# A minibinder for an ArnR1-like winged helix-turn-helix domain-containing protein

Target sequence: MVLNSSQKLIVYALSEFYNSLNQPLTEKPVHVRTSKITFIELLETAMIISAHKRALYKNIEFLEQQKYITYRNHMIAFTAKGLKELAKINKEIECYHALKQYFQTIEKPKRKLQTVMRE

Starting design: QSDFDTSNPKAFMKAILRIRIAALRFRISRLEELLERAEKSGDDGLAREIRKAIRTLRGRVESIERALKELN

Here is the predicted structure of the unmutated complex.
């Protein structure tokens, strides 16, 4: 089973949401949990070009059916399968970053020179 | 190098950056709620730590927003 781009983005977003929310602040860490509803609202904000709310619910339901995520007391959690998929997605992001830098070296416009010449 | 030819990698990375911003902004909002409570309770040590965390997160948002603009 290969996840489509929207499903990969949802898996990635869940990881970013949990990492961002559960990072300790001090010696007395403050932990925040999230509901399914709050996560969907966050995705809607982040994925403005691709998602009606119903489409987001369908993709999340698919991820649960395929056992990438699960619910515990109304909170979303990764399964072992989900964490393995997340590792692949993070490698894809790292690979894209390296390739983007390579293409920008070859094709990036000389923006600084253009600004000077117009002034 | 077929992997970068098979999708719209620019659009994918824009979505990744927007997700990072959204997660950080949500965390900032929750910290602002906690900061208000710490200030009302007079817990100056906690308030100071929360303000430091908010500044750090806002800096990360600004950095990502600049990266997002450069993808256009």
């Amino acid at each position: 089973m290969v996840l489509n781009s929207s499903q990969k983005l949802i898996v990635y977003a869940l990881s970013e949401f949990y990492n961002s929310l559960n990072q300790p602040l001090t010696e007395k860490p403050v932990h925040v949990r999230t509901s399914k509803i709050t996560f969907i609202e966050l995705l809607e904000t982040a994925m403005i070009i691709s998602a009606h709310k119903r489409a987001l619910y369908k993709n999340i339901e698919f991820l649960e059916q395929q056992k990438y995520i699960t619910y515990r007391n109304h909170m979303i959690a990764f399964t072992a399968k989900g964490l393995k998929e997340l590792a692949k997605i993070n490698k894809e992001i790292e690979c894209y970053h390296a390739l983007k830098q390579y293409f920008q070296t070859i094709e990036k416009p000389k923006r600084k020179l253009q600004t000077v010449m117009r002034e | 190098q077929s992997d970068f030819d098979t999708s719209n990698p620019k659009a994918f990375m824009k979505a990744i950056l927007r997700i990072r911003i959204a997660a950080l902004r949500f965390r900032i909002s929750r910290l602002e709620e906690l900061l208000e409570r710490a200030e009302k309770s007079g817990d100056d040590g906690l308030a100071r730590e929360i303000r430091k965390a908010i500044r750090t997160l806002r800096g990360r948002v600004e950095s990502i927003e600049r990266a997002l603009k450069e993808l256009n």

All structures here were computed, and every shift in binding reflects a model's prediction about the interface, not a measurement.

## M13I and L71I

Let's begin with Met13, on the binder's first helix, which rested against the target's Ile93 and Tyr96, and Leu71, on its second, which touched the target's Lys100. Both became isoleucine.

This mutant was predicted to bind more weakly, so we kept the starting sequence as the working design. The binder shifted: Ile71 still met Lys100, while Ile13 kept Tyr96 but traded Ile93 for Lys100. Isoleucine branches near the backbone and may lack the reach needed here.

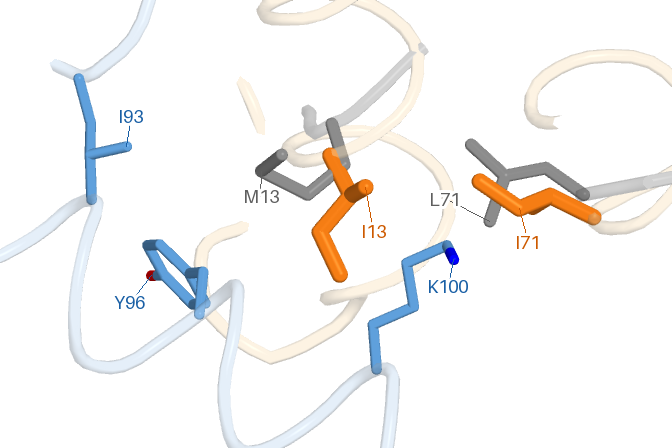
M13I and L71I near the target's Ile93, Tyr96 and Lys100, with old side chains gray, new ones orange and target residues blue. These views use one predicted model apiece and draw its polar contacts as dashes; the text counts only contacts that most of the models share.

## F12Q, I16F and R27F

Along the first helix, Phe12 touched the target's Leu9, Ile16 sat against its Leu9, Tyr12 and Ile93, and Arg27 hydrogen-bonded to its Ser20 backbone.

Predicted binding was far weaker, with no reliable placement of the binder. Glutamine may have suited the greasy surface poorly, a ring at 16 may have crowded it, and phenylalanine could not replace arginine's hydrogen bond.

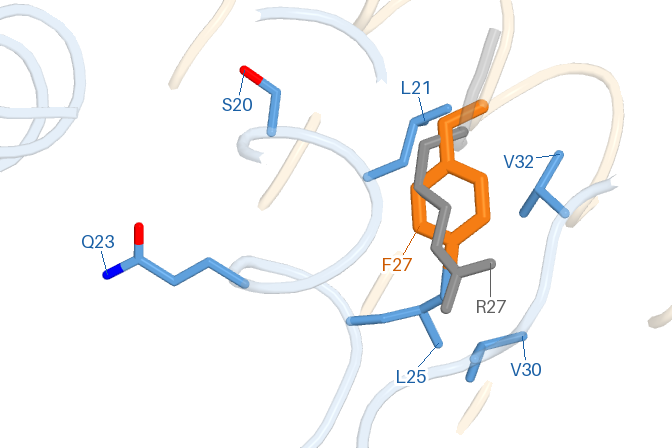
R27F beside the target's Ser20, Leu21, Gln23 and Leu25.

## F4W and M13L

Phe4, in the binder's opening loop, had no lasting contact, while Met13 lay on the target's Ile93 and Tyr96.

The pair was predicted to be harmful. The binder moved, Trp4 only grazed the target's Ser5, and Leu13 left both former partners for His97. Arg27 also lost its packing against the target's Ser20. Again, methionine's flexible chain may have fitted better than a branched one, though neither replacement came alone.

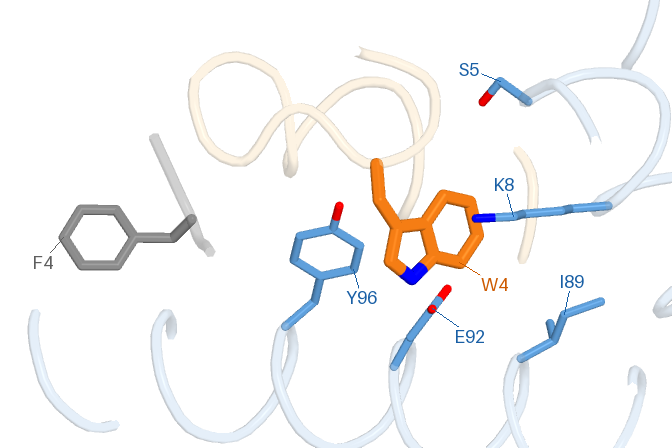
F4W near the target's Ser5, Lys8 and Tyr96, with the old binder overlaid on the new pose.

## P9V and K40R

Now consider the two ends of the first helix. Pro9 leaned on the target's Tyr96, and Lys40 had no regular partner.

This mutant was predicted to bind more tightly and became the working design. Val9 kept Tyr96, Arg40 stayed clear of the target, and Arg27 gained packing against the target's Gln23. Valine may have seated the helix better while preserving a nonpolar contact, but we cannot divide the credit.

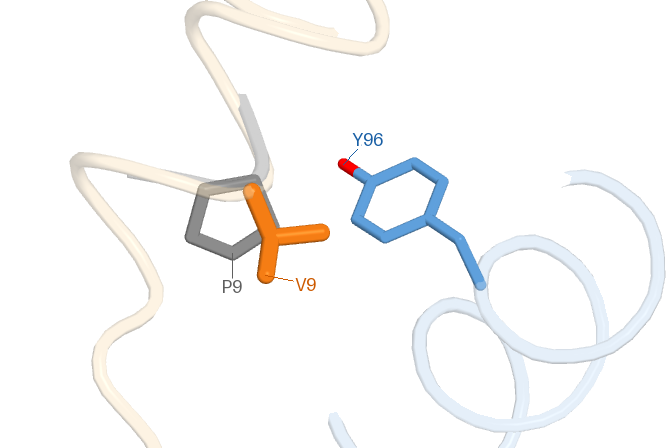
P9V beside the target's Tyr96.

## K10E, F26M and A53Y

Of these three binder residues, only Phe26 was consistently engaged, against the target's Leu21 and Leu42.

Predicted binding hardly moved, and the working design stayed. Met26 held both leucines and also reached the target's Phe17, while Glu10 and Tyr53 remained unengaged. Elsewhere, Arg20 lost packing on the target's Tyr12, and Arg27 lost its hydrogen bond to the target's Gln23 backbone. Position 26 apparently did not need a ring.

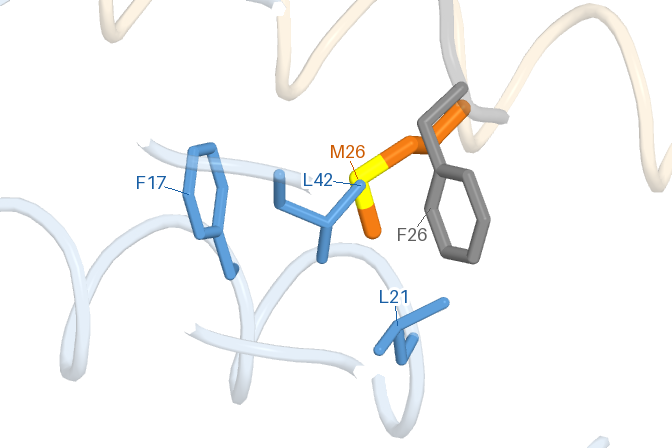
F26M among the target's Phe17, Leu21 and Leu42.

## R27H and L34F

The binder's Arg27 lay against the target's Gln23, hydrogen-bonding to its side chain and backbone. Leu34 had no steady contact.

These changes were predicted to diminish binding. His27 touched Ser20 and Gln23 without those hydrogen bonds, Phe34 found no partner, and the binder's Leu71 left the target's Lys100. Histidine was perhaps too short to do arginine's job.

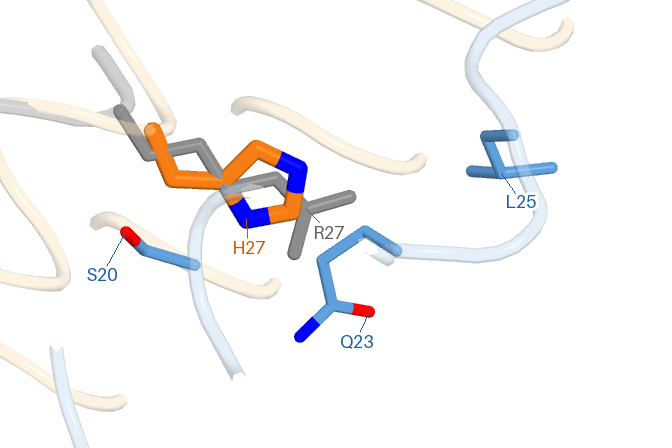
R27H near the target's Ser20, Gln23 and Leu25.

## R20S and A53R

Midway along the first helix, Arg20 both packed against and hydrogen-bonded to the target's Tyr12. Ala53, on the second, was unengaged.

Here the prediction was for weaker binding. The binder settled differently, Ser20 hydrogen-bonded to the target's Glu16 instead, and Arg53 made no lasting contact. A small hydroxyl probably could not replace a long side chain lying against the tyrosine.

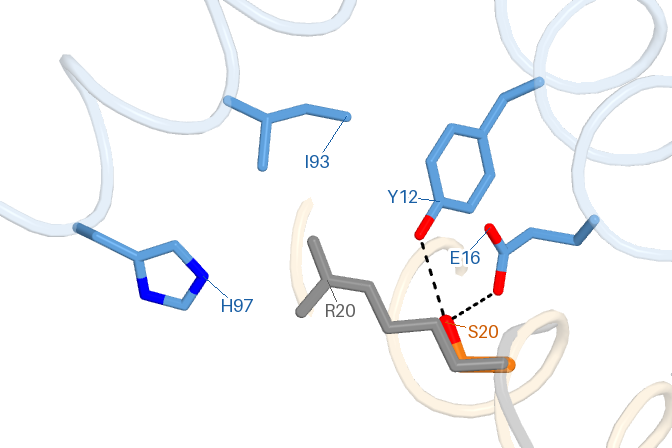
R20S with the target's Tyr12, Glu16, Ile93 and His97.

## V9W, I16F and R27Q

Recall that the binder's Val9 touched the target's Tyr96, Ile16 its Leu9, Tyr12 and Ile93, and Arg27 its Gln23.

The combination was predicted to be very harmful, leaving no trustworthy pose. Crowding at 9 or 16 was plausible, as was lost reach at 27. Both mutants carrying I16F had also lost Arg27, so we cannot single out the phenylalanine.

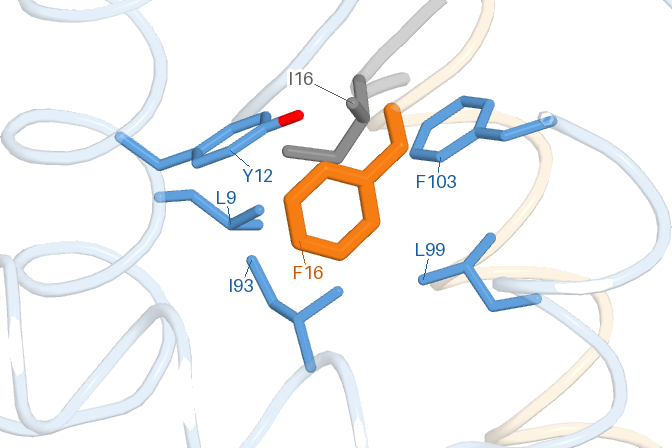
I16F near the target's Leu9, Tyr12 and Ile93.

## I19L, L24Y and L46Y

The binder's Ile19 nestled among the target's Leu9, Tyr12, Ala13, Glu16 and Ile48. Leu24 brushed the target's Ser20, and Leu46 had no regular contact.

This mutant was predicted to bind much more weakly and could not be docked with confidence. So enclosed a site may have needed isoleucine's exact shape, or the tyrosines may have disturbed the binder's own helices.

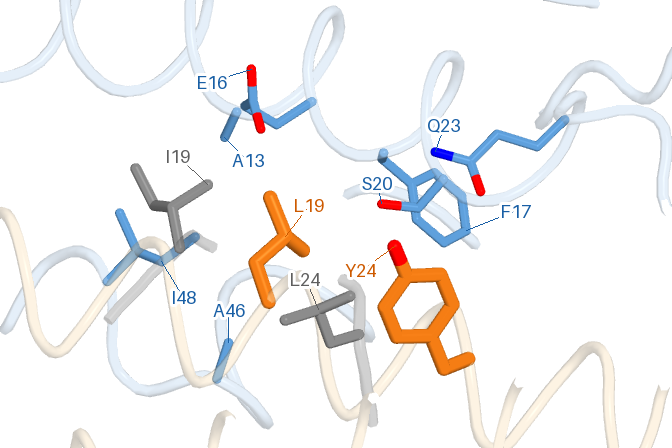
I19L and L24Y near the target's Ala13, Glu16, Ser20 and Ile48.

## D5S, F26L and R30V

Asp5, in the binder's loop, was unengaged. On the first helix, Phe26 met the target's Leu21 and Leu42, and Arg30 just skimmed that same Leu21.

Together these were predicted to boost binding, and all three entered the working design. Leu26 kept both leucines and added the target's Phe17, Val30 still only skimmed Leu21, and Ser5 stayed free. Compact nonpolar side chains may have suited this patch. But Met26 had also reached Phe17 without a predicted gain, so that contact alone did not explain the result.

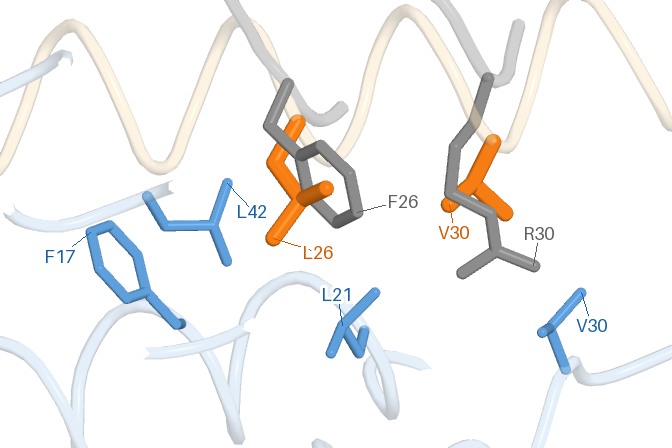
F26L and R30V near the target's Phe17, Leu21, Val30 and Leu42.

## F4D, I16K and R27N

In this working design, Phe4 rested on the target's Leu99 and Phe103. Ile16 still met its Leu9, Tyr12 and Ile93, while Arg27 touched its Ser20 and hydrogen-bonded to its Gln23 backbone.

Predicted binding fell steeply, and no dependable pose emerged. Putting charges on two nonpolar patches was probably costly, and asparagine offered little of arginine's length.

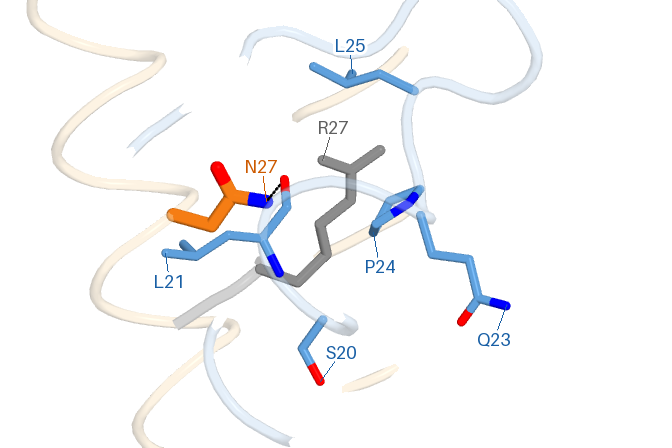
R27N near the target's Ser20, Leu21 and Gln23.

## D3E and I16V

Asp3, in the loop, had no steady partner, whereas the binder's Ile16 spanned the target's Leu9, Tyr12 and Ile93.

The pair was predicted to be harmless but no improvement, and was not kept. Glu3 remained free. Val16 held Tyr12 and Ile93 but missed Leu9, and the binder's Phe4 lost the target's Leu99. Staying branched and nonpolar was apparently enough at 16.

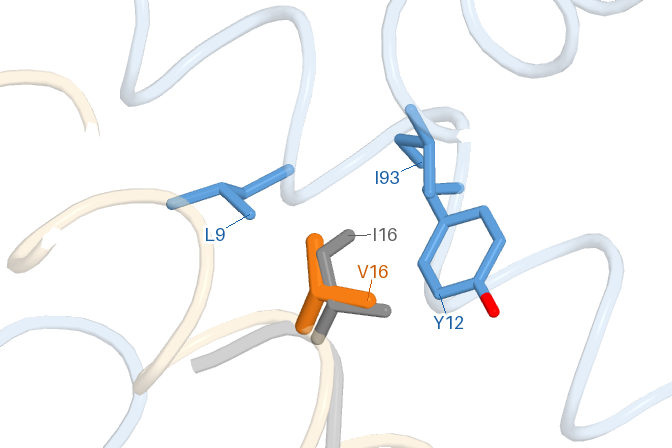
I16V against the target's Leu9, Tyr12 and Ile93.

## F4Q, F12N and R18H

The binder's Phe4 covered the target's Leu99 and Phe103, and Phe12 lay among its Ser5, Lys8, Leu9 and Tyr96. Arg18 lightly touched the target's Ala46.

Predicted binding was much weaker. Gln4 disengaged, Asn12 kept only Tyr96, now with a hydrogen bond, and His18 packed against Ala46. The binder's Met13 lost the target's Ile93, and Ile16 exchanged Leu9 for Tyr96. The new contacts probably could not repay the loss of two aromatic rings.

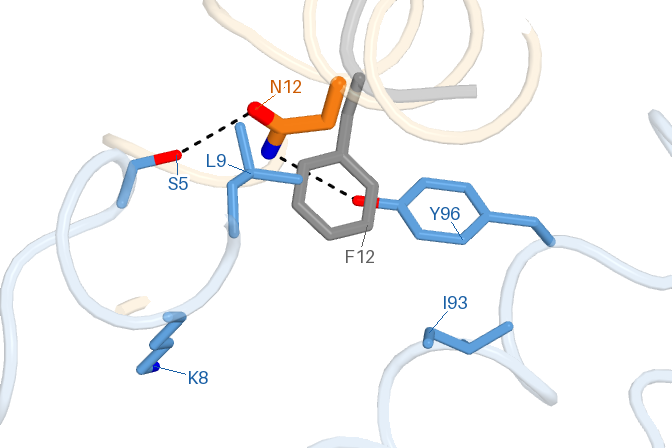
F12N among the target's Ser5, Lys8, Leu9 and Tyr96.

## A23K, L31N and E49S

The binder's Ala23 sat against the target's Glu16 and Phe17, its backbone hydrogen-bonded to Ser20. Leu31 touched the target's Leu25, and Glu49 grazed its Thr26.

The mutant was predicted to bind more weakly. Lys23 formed a salt bridge with Glu16, but the binder shifted, and Asn31 and Ser49 lost contact. Leu26 left the target's Phe17, and Arg27 left its Gln23. The salt bridge may have come at the price of close packing nearby.

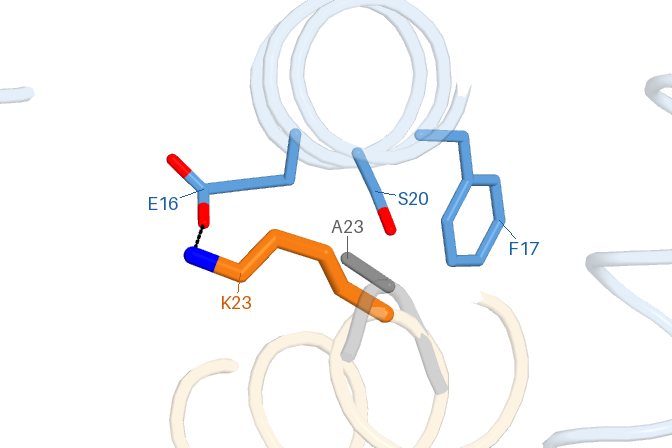
A23K beside the target's Glu16, Phe17 and Ser20.

## K10E, I16T and L46D

Lys10 was unengaged, Ile16 occupied the target's Leu9, Tyr12 and Ile93 patch, and the binder's Leu46 brushed the target's Thr26.

These changes were predicted to diminish binding sharply, with no credible pose. K10E had appeared earlier without evident cost, which pointed toward the others. Threonine resembles the tolerated valine in shape, so its hydroxyl was one suspect. Aspartate might also have destabilized the second helix.

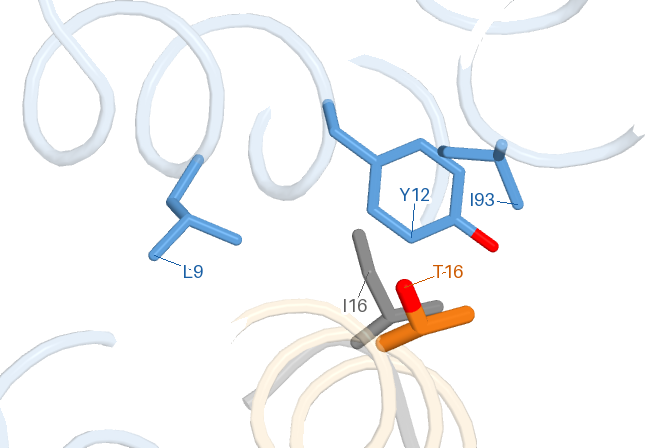
I16T near the target's Leu9, Tyr12 and Ile93, overlaid on the earlier design's pose.

## R20Y, A22L and R27H

The binder's Arg20 hydrogen-bonded to the target's Tyr12, Ala22 tucked against its Phe17 and Ala46, and Arg27 engaged its Ser20 and Gln23.

Predicted binding was far weaker, and the binder's position became uncertain. R27H had earlier accompanied a smaller loss, so removing Arg20 or crowding Ala22's site with leucine may have added to the damage.

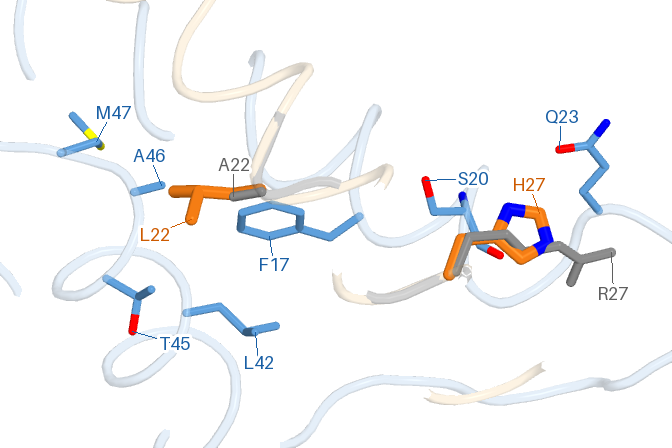
R27H and A22L near the target's Phe17, Ser20, Gln23 and Ala46, overlaid on the earlier design's pose.

## The design with D5S, P9V, F26L, R30V and K40R

The best design overall carried these five changes. It had a confidently modelled interface and was predicted to bind far more tightly than the starting design.

Final sequence: QSDFSTSNVKAFMKAILRIRIAALRLRISVLEELLERAERSGDDGLAREIRKAIRTLRGRVESIERALKELN

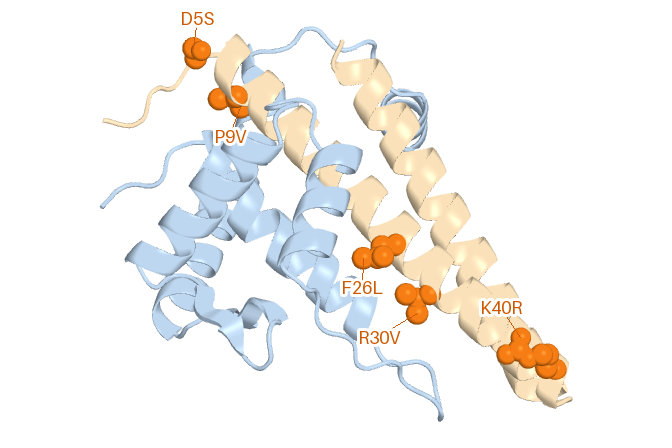
The final complex, with the target pale blue, the binder pale orange and side chains that differ from the start as orange spheres.

So what did this target want? Remembering that changes always came in groups, the predictions favored a largely nonpolar face on the binder's first helix. Phe12, Met13, Ile16 and Ile19 covered the target's surface around Leu9, Tyr12, Ile93 and Tyr96, with valine also tolerated at 16. Val9 met the target's Tyr96, and the loop's Phe4 reached its Leu99 and Phe103.

Further along, they favored small alanines at binder positions 22 and 23, leucine at 26 against the target's Phe17, Leu21 and Leu42, and leucine at 31 against its Leu25. Long arginines at 20 and 27 supplied hydrogen bonds to the target's Tyr12 and Gln23.

They disfavored mutants with polar or charged residues at binder positions 4, 12 or 16, extra bulk at 16, 22 or 23, or either arginine replaced. A new hydrogen bond or salt bridge did not rescue predicted binding when the surrounding packing was lost.